# Fitting a helical minibinder to a restriction endonuclease subunit S

How does a small protein cover a surface that is oily in one place and charged in the next? Nonpolar side chains gain from being buried, while polar groups give up water reluctantly and need partners in return. Our site, on restriction endonuclease subunit S from Lactobacillus helveticus, mixes both kinds. The target sequence may represent just one domain of that protein.

Target: MTEFKTFKLGDLFEFKAIKQAKSQKMIPMKDDGIPYVVQSQANNMVSRYVDKDWLIKHNEPPVKGNCLVLGVTLPAVSYQPYEFGASQVITARCSFLNERIGLYFVTLLGKQMKLFSYTHKPGMERYKKLKIELPINSQTNKINFKYIEDRIKALEQDRFKALANYLSVACPSCLVREEPSEAHGVQK

Starting design, a 68-residue minibinder with three helices: MPPIENILILIIYFSLLADDGDKSSEEALKIGNEKALKIIKKMLKKAGNKSERKKIIKEILKLIKKRS

Here is the predicted structure of the unmutated complex.
Amino acid sequence: MTEFKTFKLGDLFEFKAIKQAKSQKMIPMKDDGIPYVVQSQANNMVSRYVDKDWLIKHNEPPVKGNCLVLGVTLPAVSYQPYEFGASQVITARCSFLNERIGLYFVTLLGKQMKLFSYTHKPGMERYKKLKIELPINSQTNKINFKYIEDRIKALEQDRFKALANYLSVACPSCLVREEPSEAHGVQK
Amino acid sequence: MPPIENILILIIYFSLLADDGDKSSEEALKIGNEKALKIIKKMLKKAGNKSERKKIIKEILKLIKKRS
Repeated sequence: MTEFKTFKLGDLFEFKAIKQAKSQKMIPMKDDGIPYVVQSQANNMVSRYVDKDWLIKHNEPPVKGNCLVLGVTLPAVSYQPYEFGASQVITARCSFLNERIGLYFVTLLGKQMKLFSYTHKPGMERYKKLKIELPINSQTNKINFKYIEDRIKALEQDRFKALANYLSVACPSCLVREEPSEAHGVQK
Repeated sequence: MPPIENILILIIYFSLLADDGDKSSEEALKIGNEKALKIIKKMLKKAGNKSERKKIIKEILKLIKKRS
């Protein structure tokens, strides 16, 4: 039986408020650009894709990826694997974070966001005080990151298998079918 | 081509939220897949032609395989 313990979010992450000086309308959109992250509960908090070079030139350089992003006044959470342009948001970083661990935290914090919606608005200090239950290795009392990663991987595999099956039915011509390995035998 | 990787993240996010709610594991899987499919269908409808739609689907399948 996996043991769980309570952790305070402020003890696990370094929080930083990102403050945007430029209007979003001034930032050129670019299809192959970087994501622009806003206080939104939709689309992993991504509103559009923007020109990275413009951001750098105008002293609003992209924020480094591999972090959680939290809404300031709107309770929202996402994990951003790659660099992004940011509106007014809060980032949370730590040394143990990767995509699968990030998604696990997004899920835990997503539930906590519902509590904010019913009681009071979030903010950096309220985020730091959030308490979450995390699996531990009972012998070391340290967070069991392997358990977390394995759980997310199992869910990914189940979901992606189902999605791939759907896409195969919906667009059979999109499958890359291997020719039989006996291609030499087919000749005769 | 916008953010196909974000679709995979959204699929996992919706599935995890549904799985931890009032729903059974089977229902949570169904809800996650339905939401993911809605997003993908919207992307495919915005694509201007059949060739572009096939390209989007192939990219999604490649990303799924990569994460396996």

All the structures and binding effects here come from computation, and none from measurement. Each round alters the binder and compares the result with the working design, the best one so far.

## The second helix

We begin with Leu37 to Phe, where the leucine rests against the target's Tyr166. What is the predicted consequence for binding? None. The phenylalanine reaches the target's Leu163 as well as Tyr166, and the binder shifts, bringing its Leu16 against the target's Leu103. Either nonpolar side chain seems to serve, and leucine stays.

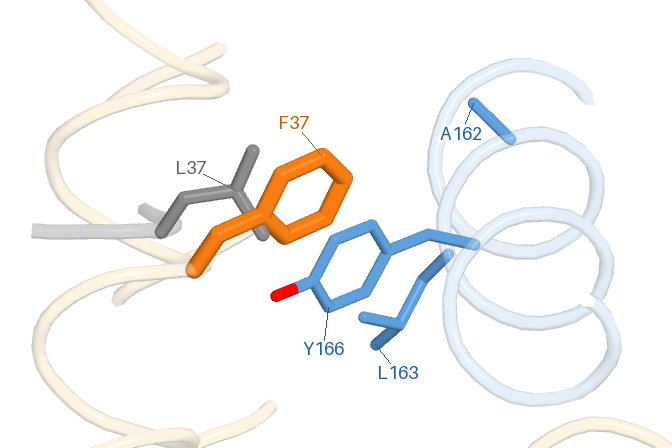
Leu37 to Phe beside the target's Ala162, Leu163 and Tyr166, with the old side chain in gray, the new in orange and target residues in blue. These views use one predicted model apiece and draw its polar contacts as dashes; some don't hold up in repeat predictions, and the text doesn't count them.

Next is Ile40 to Tyr, replacing a residue that lies on the target's Leu163. Does the prediction show a gain, a loss or a wash? A loss. The variant cannot be placed reliably on the target, so we have no new contacts to read. A long ring tipped with a hydroxyl may fit poorly where a compact hydrocarbon sat.

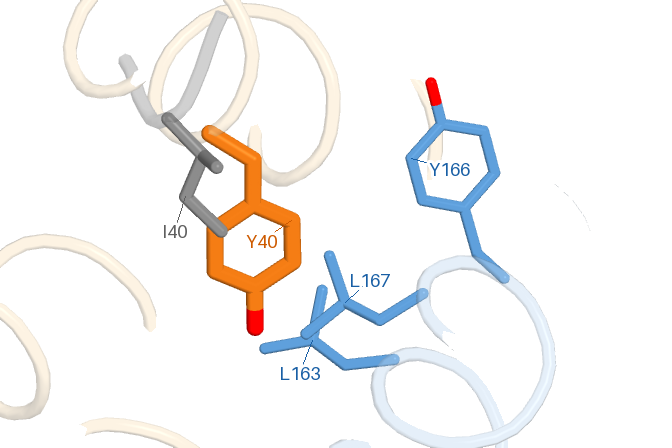
Ile40 to Tyr, with the variant laid onto the earlier pose near the target's Leu163, Tyr166 and Leu167.

Leu29 touches the target's Arg159. Is Leu29 to Lys predicted to make the better binder? Yes. The lysine lies against the target's Asp158 and forms a salt bridge with it, while the binder's Asn33 gains a hydrogen bond to Arg159. This charged stretch probably rewards a complementary charge more than a hydrocarbon. Lys29 joins the working design.

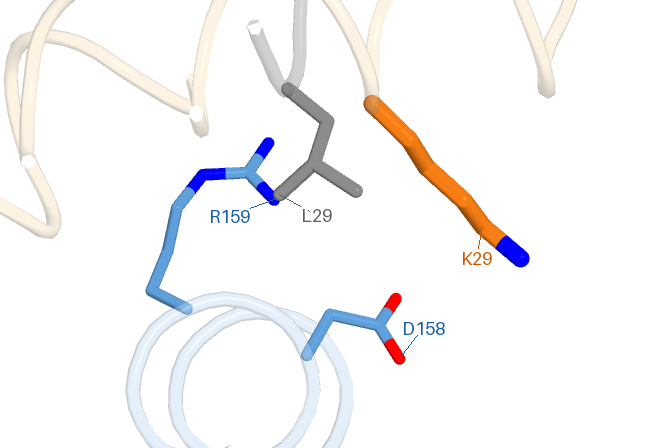
Leu29 to Lys beside the target's Asp158 and Arg159.

## The first and third helices

Lys58, in the third helix, leans on the target's Cys174. What verdict describes the predicted effect of Lys58 to Arg? None. Arginine keeps that contact, and the binder's Ile12 picks up the target's Phe160. The charge is unchanged and finds no new partner, which may explain the tie. We keep lysine.

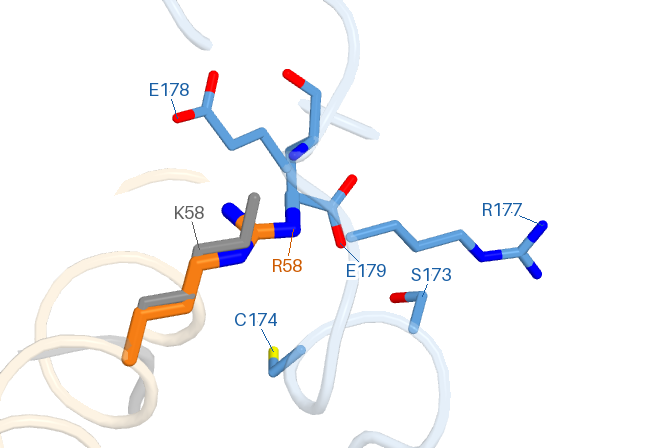
Lys58 to Arg near the target's Ser173, Cys174, Arg177, Glu178 and Glu179.

In the first helix, Leu16 meets the target's Thr107, Ile152 and Leu155. Should we expect a gain, a loss or a wash from Leu16 to Asn? A wash, by the prediction. Asparagine only grazes Thr107 and Ile152, so the leucine's packing appears dispensable at this stage. With no advantage to the change, Leu16 remains.

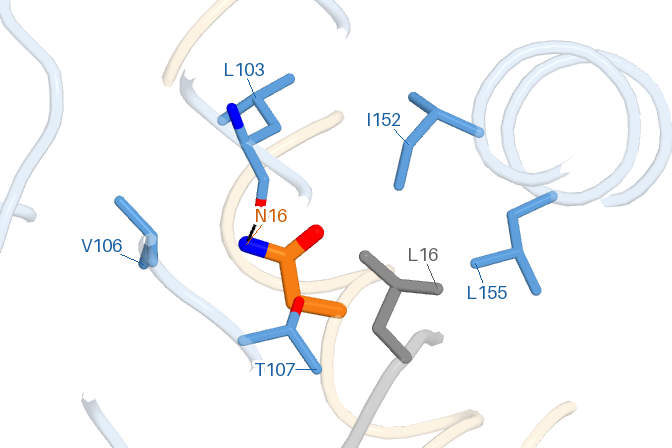
Leu16 to Asn among the target's Leu103, Val106, Thr107, Ile152 and Leu155.

Now take Ile64 to Val, in the third helix, where isoleucine sits against the target's Phe160. Is the variant predicted to bind better? No, worse. Valine still touches Phe160, but the pose moves. Being a carbon shorter, it plausibly fills the space beside the ring less well.

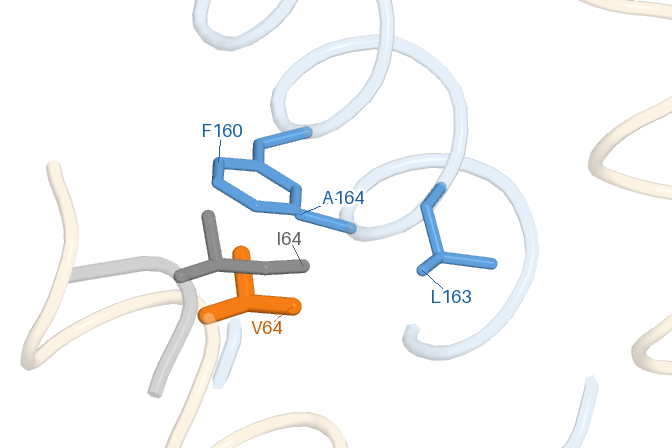
Ile64 to Val beside the target's Phe160, Leu163 and Ala164.

Pro2, at the start of the first helix, just brushes the target's Tyr49. How would you sum up the modelled effect of Pro2 to Lys? Improvement. Lysine hardly touches Tyr49 either, so its own contacts do not explain the result. The binder does resettle, with Met1, Ile12 and Leu17 now meeting the target's Tyr82, Phe160 and Thr107, respectively. The benefit may be indirect, and Lys2 is carried forward.

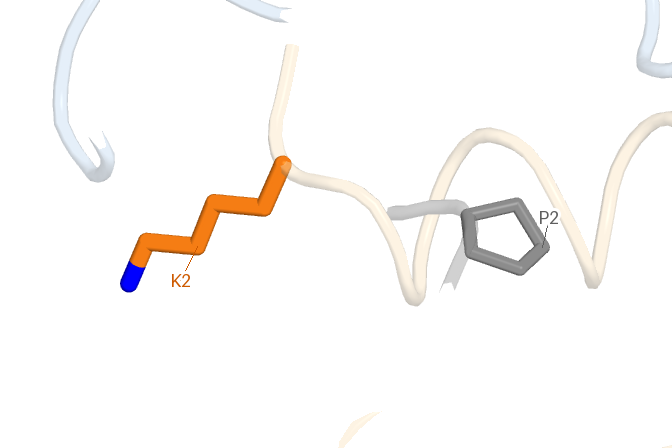
Pro2 to Lys, with the old binder laid onto the new pose and no target residue close enough to draw.

## The target's loops and the binder's ends

This round combines Leu10 to Gln, Tyr13 to Lys and Ile64 to Met. Leu10 lies on the target's Asn43 and Asn44, Tyr13 on its Val106 and Thr107, and Ile64 on its Phe160 and Leu163. Predicted gain, loss or wash? Gain.

Gln10 hydrogen-bonds to the backbone of both asparagines and to the side chain of Asn43. Lys13 bonds to Asn44 and the backbone of the target's Val77 while still touching Val106. Met64 extends the old packing to the target's Ala164, although the binder's Ile60 loses its hold on the target's Leu167. Polar groups now face polar groups and a longer chain covers the oily patch, both plausible benefits, but we cannot credit any one substitution. All three are kept.

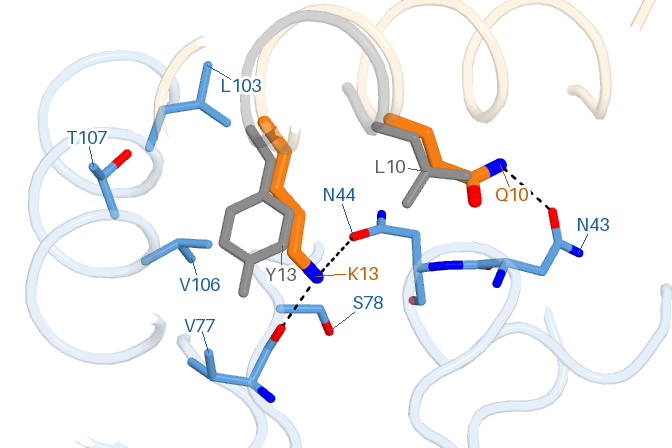
Leu10 to Gln and Tyr13 to Lys near the target's Asn43, Asn44, Val77, Ser78, Leu103, Val106 and Thr107.

Consider Glu5 to His together with Arg67 to Lys. Glu5 scarcely reaches the target's Tyr82, while Arg67 forms salt bridges with the target's Glu99 and Glu156 and rests on Glu99 and Phe160. Is this pair predicted to bind better? Yes.

His5 nestles against the target's Pro81 and Tyr82 and hydrogen-bonds to Tyr82 and Glu99. Lys67 keeps the salt bridges and the Phe160 contact, adding a backbone hydrogen bond with the target's Arg100. On the binder, Lys2 and Ile9 gain packing in this region, while Met1 lets go of it and Asn6 loses a bond to the target's Asn43. Removing a negative charge near Glu99 could help, though neither substitution is tested alone. Both enter the working design.

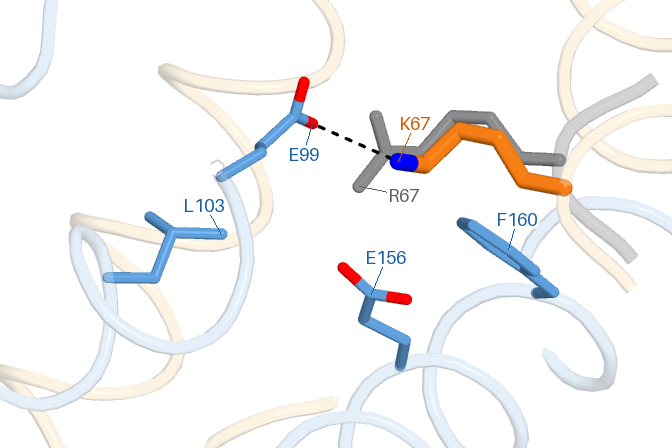
Arg67 to Lys among the target's Glu99, Leu103, Glu156 and Phe160.

## Along the target's helices

We return to Lys58 to Arg, with the lysine still on the target's Cys174 but the binder changed around it. What is predicted now? Decline. Arginine again touches Cys174. Far away, the binder's Asn6 and Gln10 gain hydrogen bonds to the target's Asn43, and Lys13 loses its bond to the target's Asn44. The local contact explains little, but we learn that a substitution's predicted effect can depend on the rest of the design.

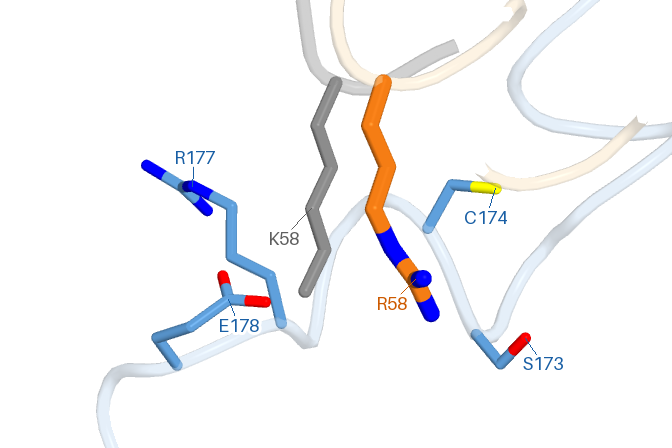
Lys58 to Arg near the target's Ser173, Cys174, Arg177 and Glu178.

Leu16 now rests on the target's Leu155. Is Leu16 to Phe an expected gain, loss or wash? A large predicted loss. The ring finds no stable contact. The binder's Lys2 loses its packing on the target's Tyr82, His5 its hydrogen bond there, and Leu8 its contact with the target's Phe160, although Asn6 and Gln10 gain bonds to Asn43. Since the smaller asparagine is tolerated in an earlier design, excess bulk is the likelier problem.

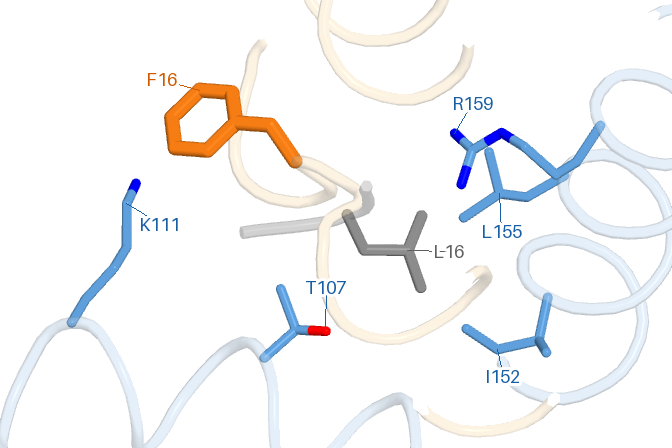
Leu16 to Phe among the target's Thr107, Lys111, Ile152, Leu155 and Arg159.

Ile60 makes only glancing contact with the target's Leu167. Does Ile60 to Leu give the better predicted binder? No, a comparable one. Leucine does settle onto Leu167, and the backbone of the binder's Gly32 bonds to the target's Arg159. However, Lys13 loses its bond to the target's Asn44 and Lys67 its salt bridge to the target's Glu156. These changes may cancel, and isoleucine stays.

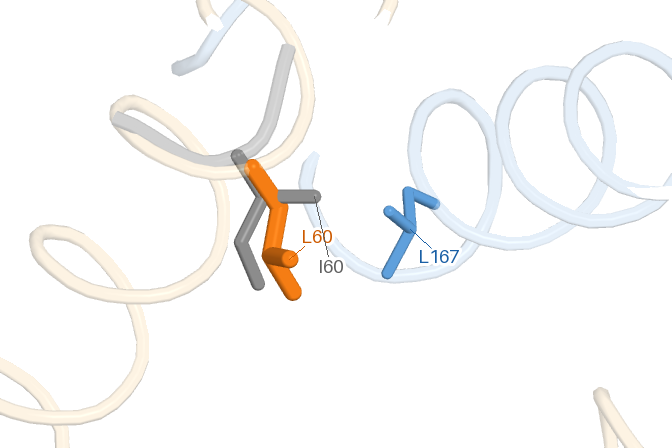
Ile60 to Leu beside the target's Leu167.

Asp20, in the loop after the first helix, lies just within reach of the target's Lys111. What is the computed consequence of Asp20 to Leu? Decline, and a steep one. Leucine touches the target's Thr107 and makes a backbone hydrogen bond with Lys111, and the Asn6 and Gln10 bonds to Asn43 reappear. But Lys13 loses its bonds to the target's Asn44 and Val77, and Leu8 leaves Phe160. The aspartate may support the loop's shape or offer a useful charge near Lys111.

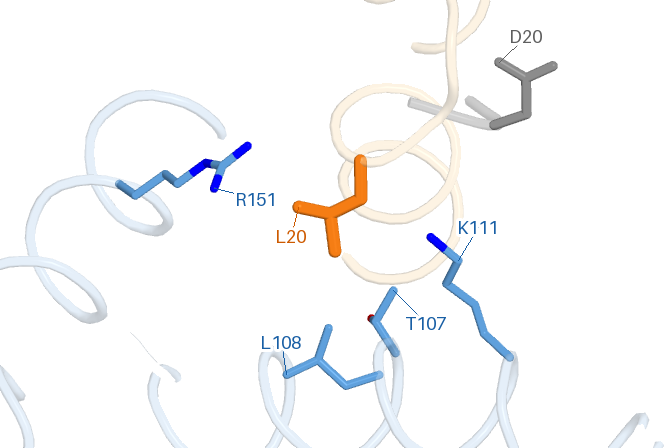
Asp20 to Leu, with the old binder laid onto the new pose near the target's Thr107, Leu108, Lys111 and Arg151.

Ile12 is surrounded by the target's Leu103, Glu156, Arg159 and Phe160. For Ile12 to Val, is the prediction a gain, a loss or a wash? A heavy loss. Valine touches Leu103, Leu155 and Glu156 but no longer Arg159 or Phe160. The binder's Leu8, Leu17 and Ile40 also lose the target's Phe160, Gly110 and Tyr166, respectively, and the extra Asn43 bonds appear once more. As at position 64, the shorter side chain probably underfills the space beside Phe160.

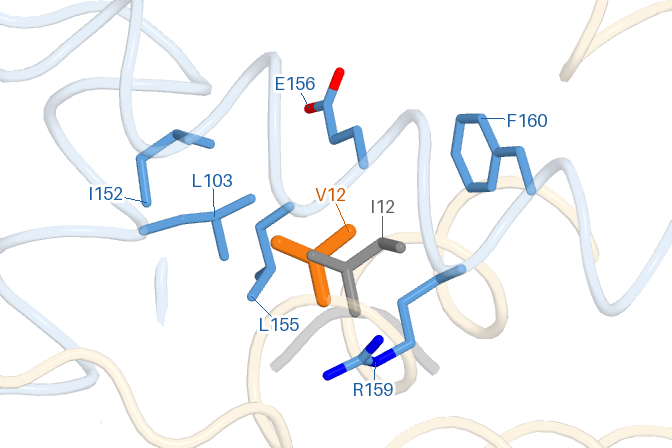
Ile12 to Val among the target's Leu103, Ile152, Leu155, Glu156, Arg159 and Phe160.

Ala36, in the second helix, lightly touches the target's Arg159 and Leu163. Is Ala36 to Arg predicted to bind better? No, far worse, and no dependable pose emerges. A long cation may be crowded here and repelled by Arg159. Light contact need not mean spare room.

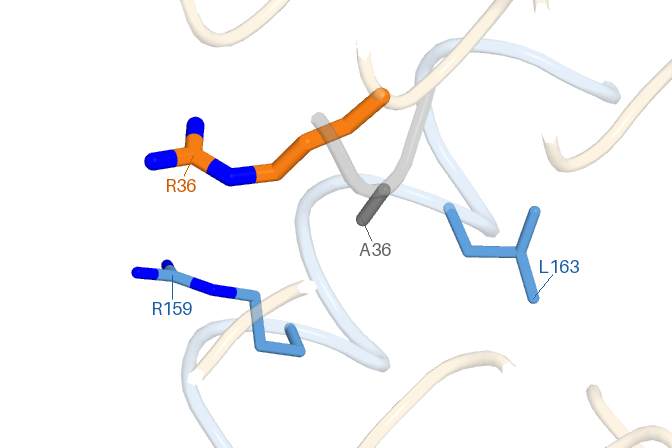
Ala36 to Arg beside the target's Arg159 and Leu163.

Lys41 lies along the target's Tyr166. What verdict fits the predicted effect of Lys41 to Pro? Decline, a severe one, with the binder's placement left uncertain. Proline lacks the backbone amide hydrogen that a helix relies on, so it probably distorts the second helix as well as removing lysine's long chain from the ring.

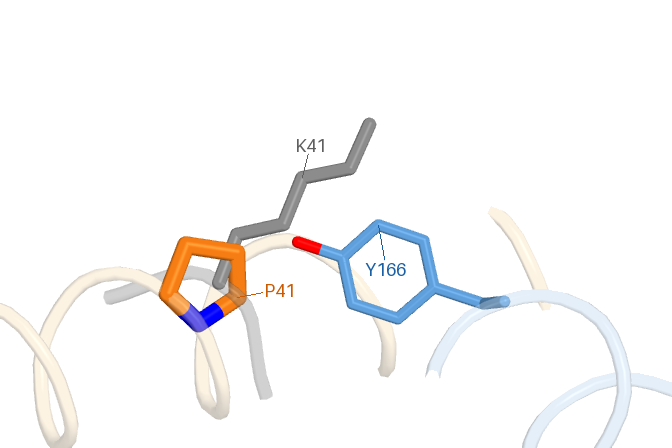
Lys41 to Pro beside the target's Tyr166.

## The whole interface

The best design carries Pro2 to Lys, Glu5 to His, Leu10 to Gln, Tyr13 to Lys, Leu29 to Lys, Ile64 to Met and Arg67 to Lys. It is predicted to bind far better than the starting design, and its interface is modelled with confidence.

Best design: MKPIHNILIQIIKFSLLADDGDKSSEEAKKIGNEKALKIIKKMLKKAGNKSERKKIIKEILKLMKKKS

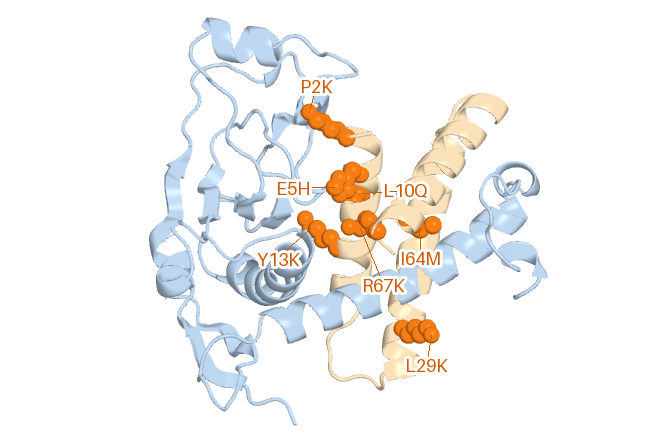
The whole final complex, with the target in pale blue, the binder in pale orange and the side chains that differ from the start as orange spheres.

So what does this target want? The predictions favor close nonpolar packing along its Phe160, Leu163, Tyr166 and Leu167, supplied by the binder's Leu8, Ile12, Leu37, Ile40, Ile57, Leu61 and Met64. Positions 12 and 64 appear to need more length than valine offers, while 37 and 60 tolerate a similar nonpolar replacement.

Around that core, they favor matched polar groups. On the binder, that means a positive charge at 29 for the target's Asp158, and another at 67 for its Glu99 and Glu156. His5, Gln10 and Lys13 suit the region around the target's Tyr82, Asn43 and Asn44, though their evidence comes from combined substitutions. Lysine is preferred to proline at 2, perhaps indirectly.

The predictions argue against bulky replacements at binder positions 16, 36 and 40, leucine in place of Asp20, proline at 41 and, in the improved design, arginine at 58. Nor do they reward extra hydrogen bonds to the target's Asn43 when packing on its Phe160 is lost.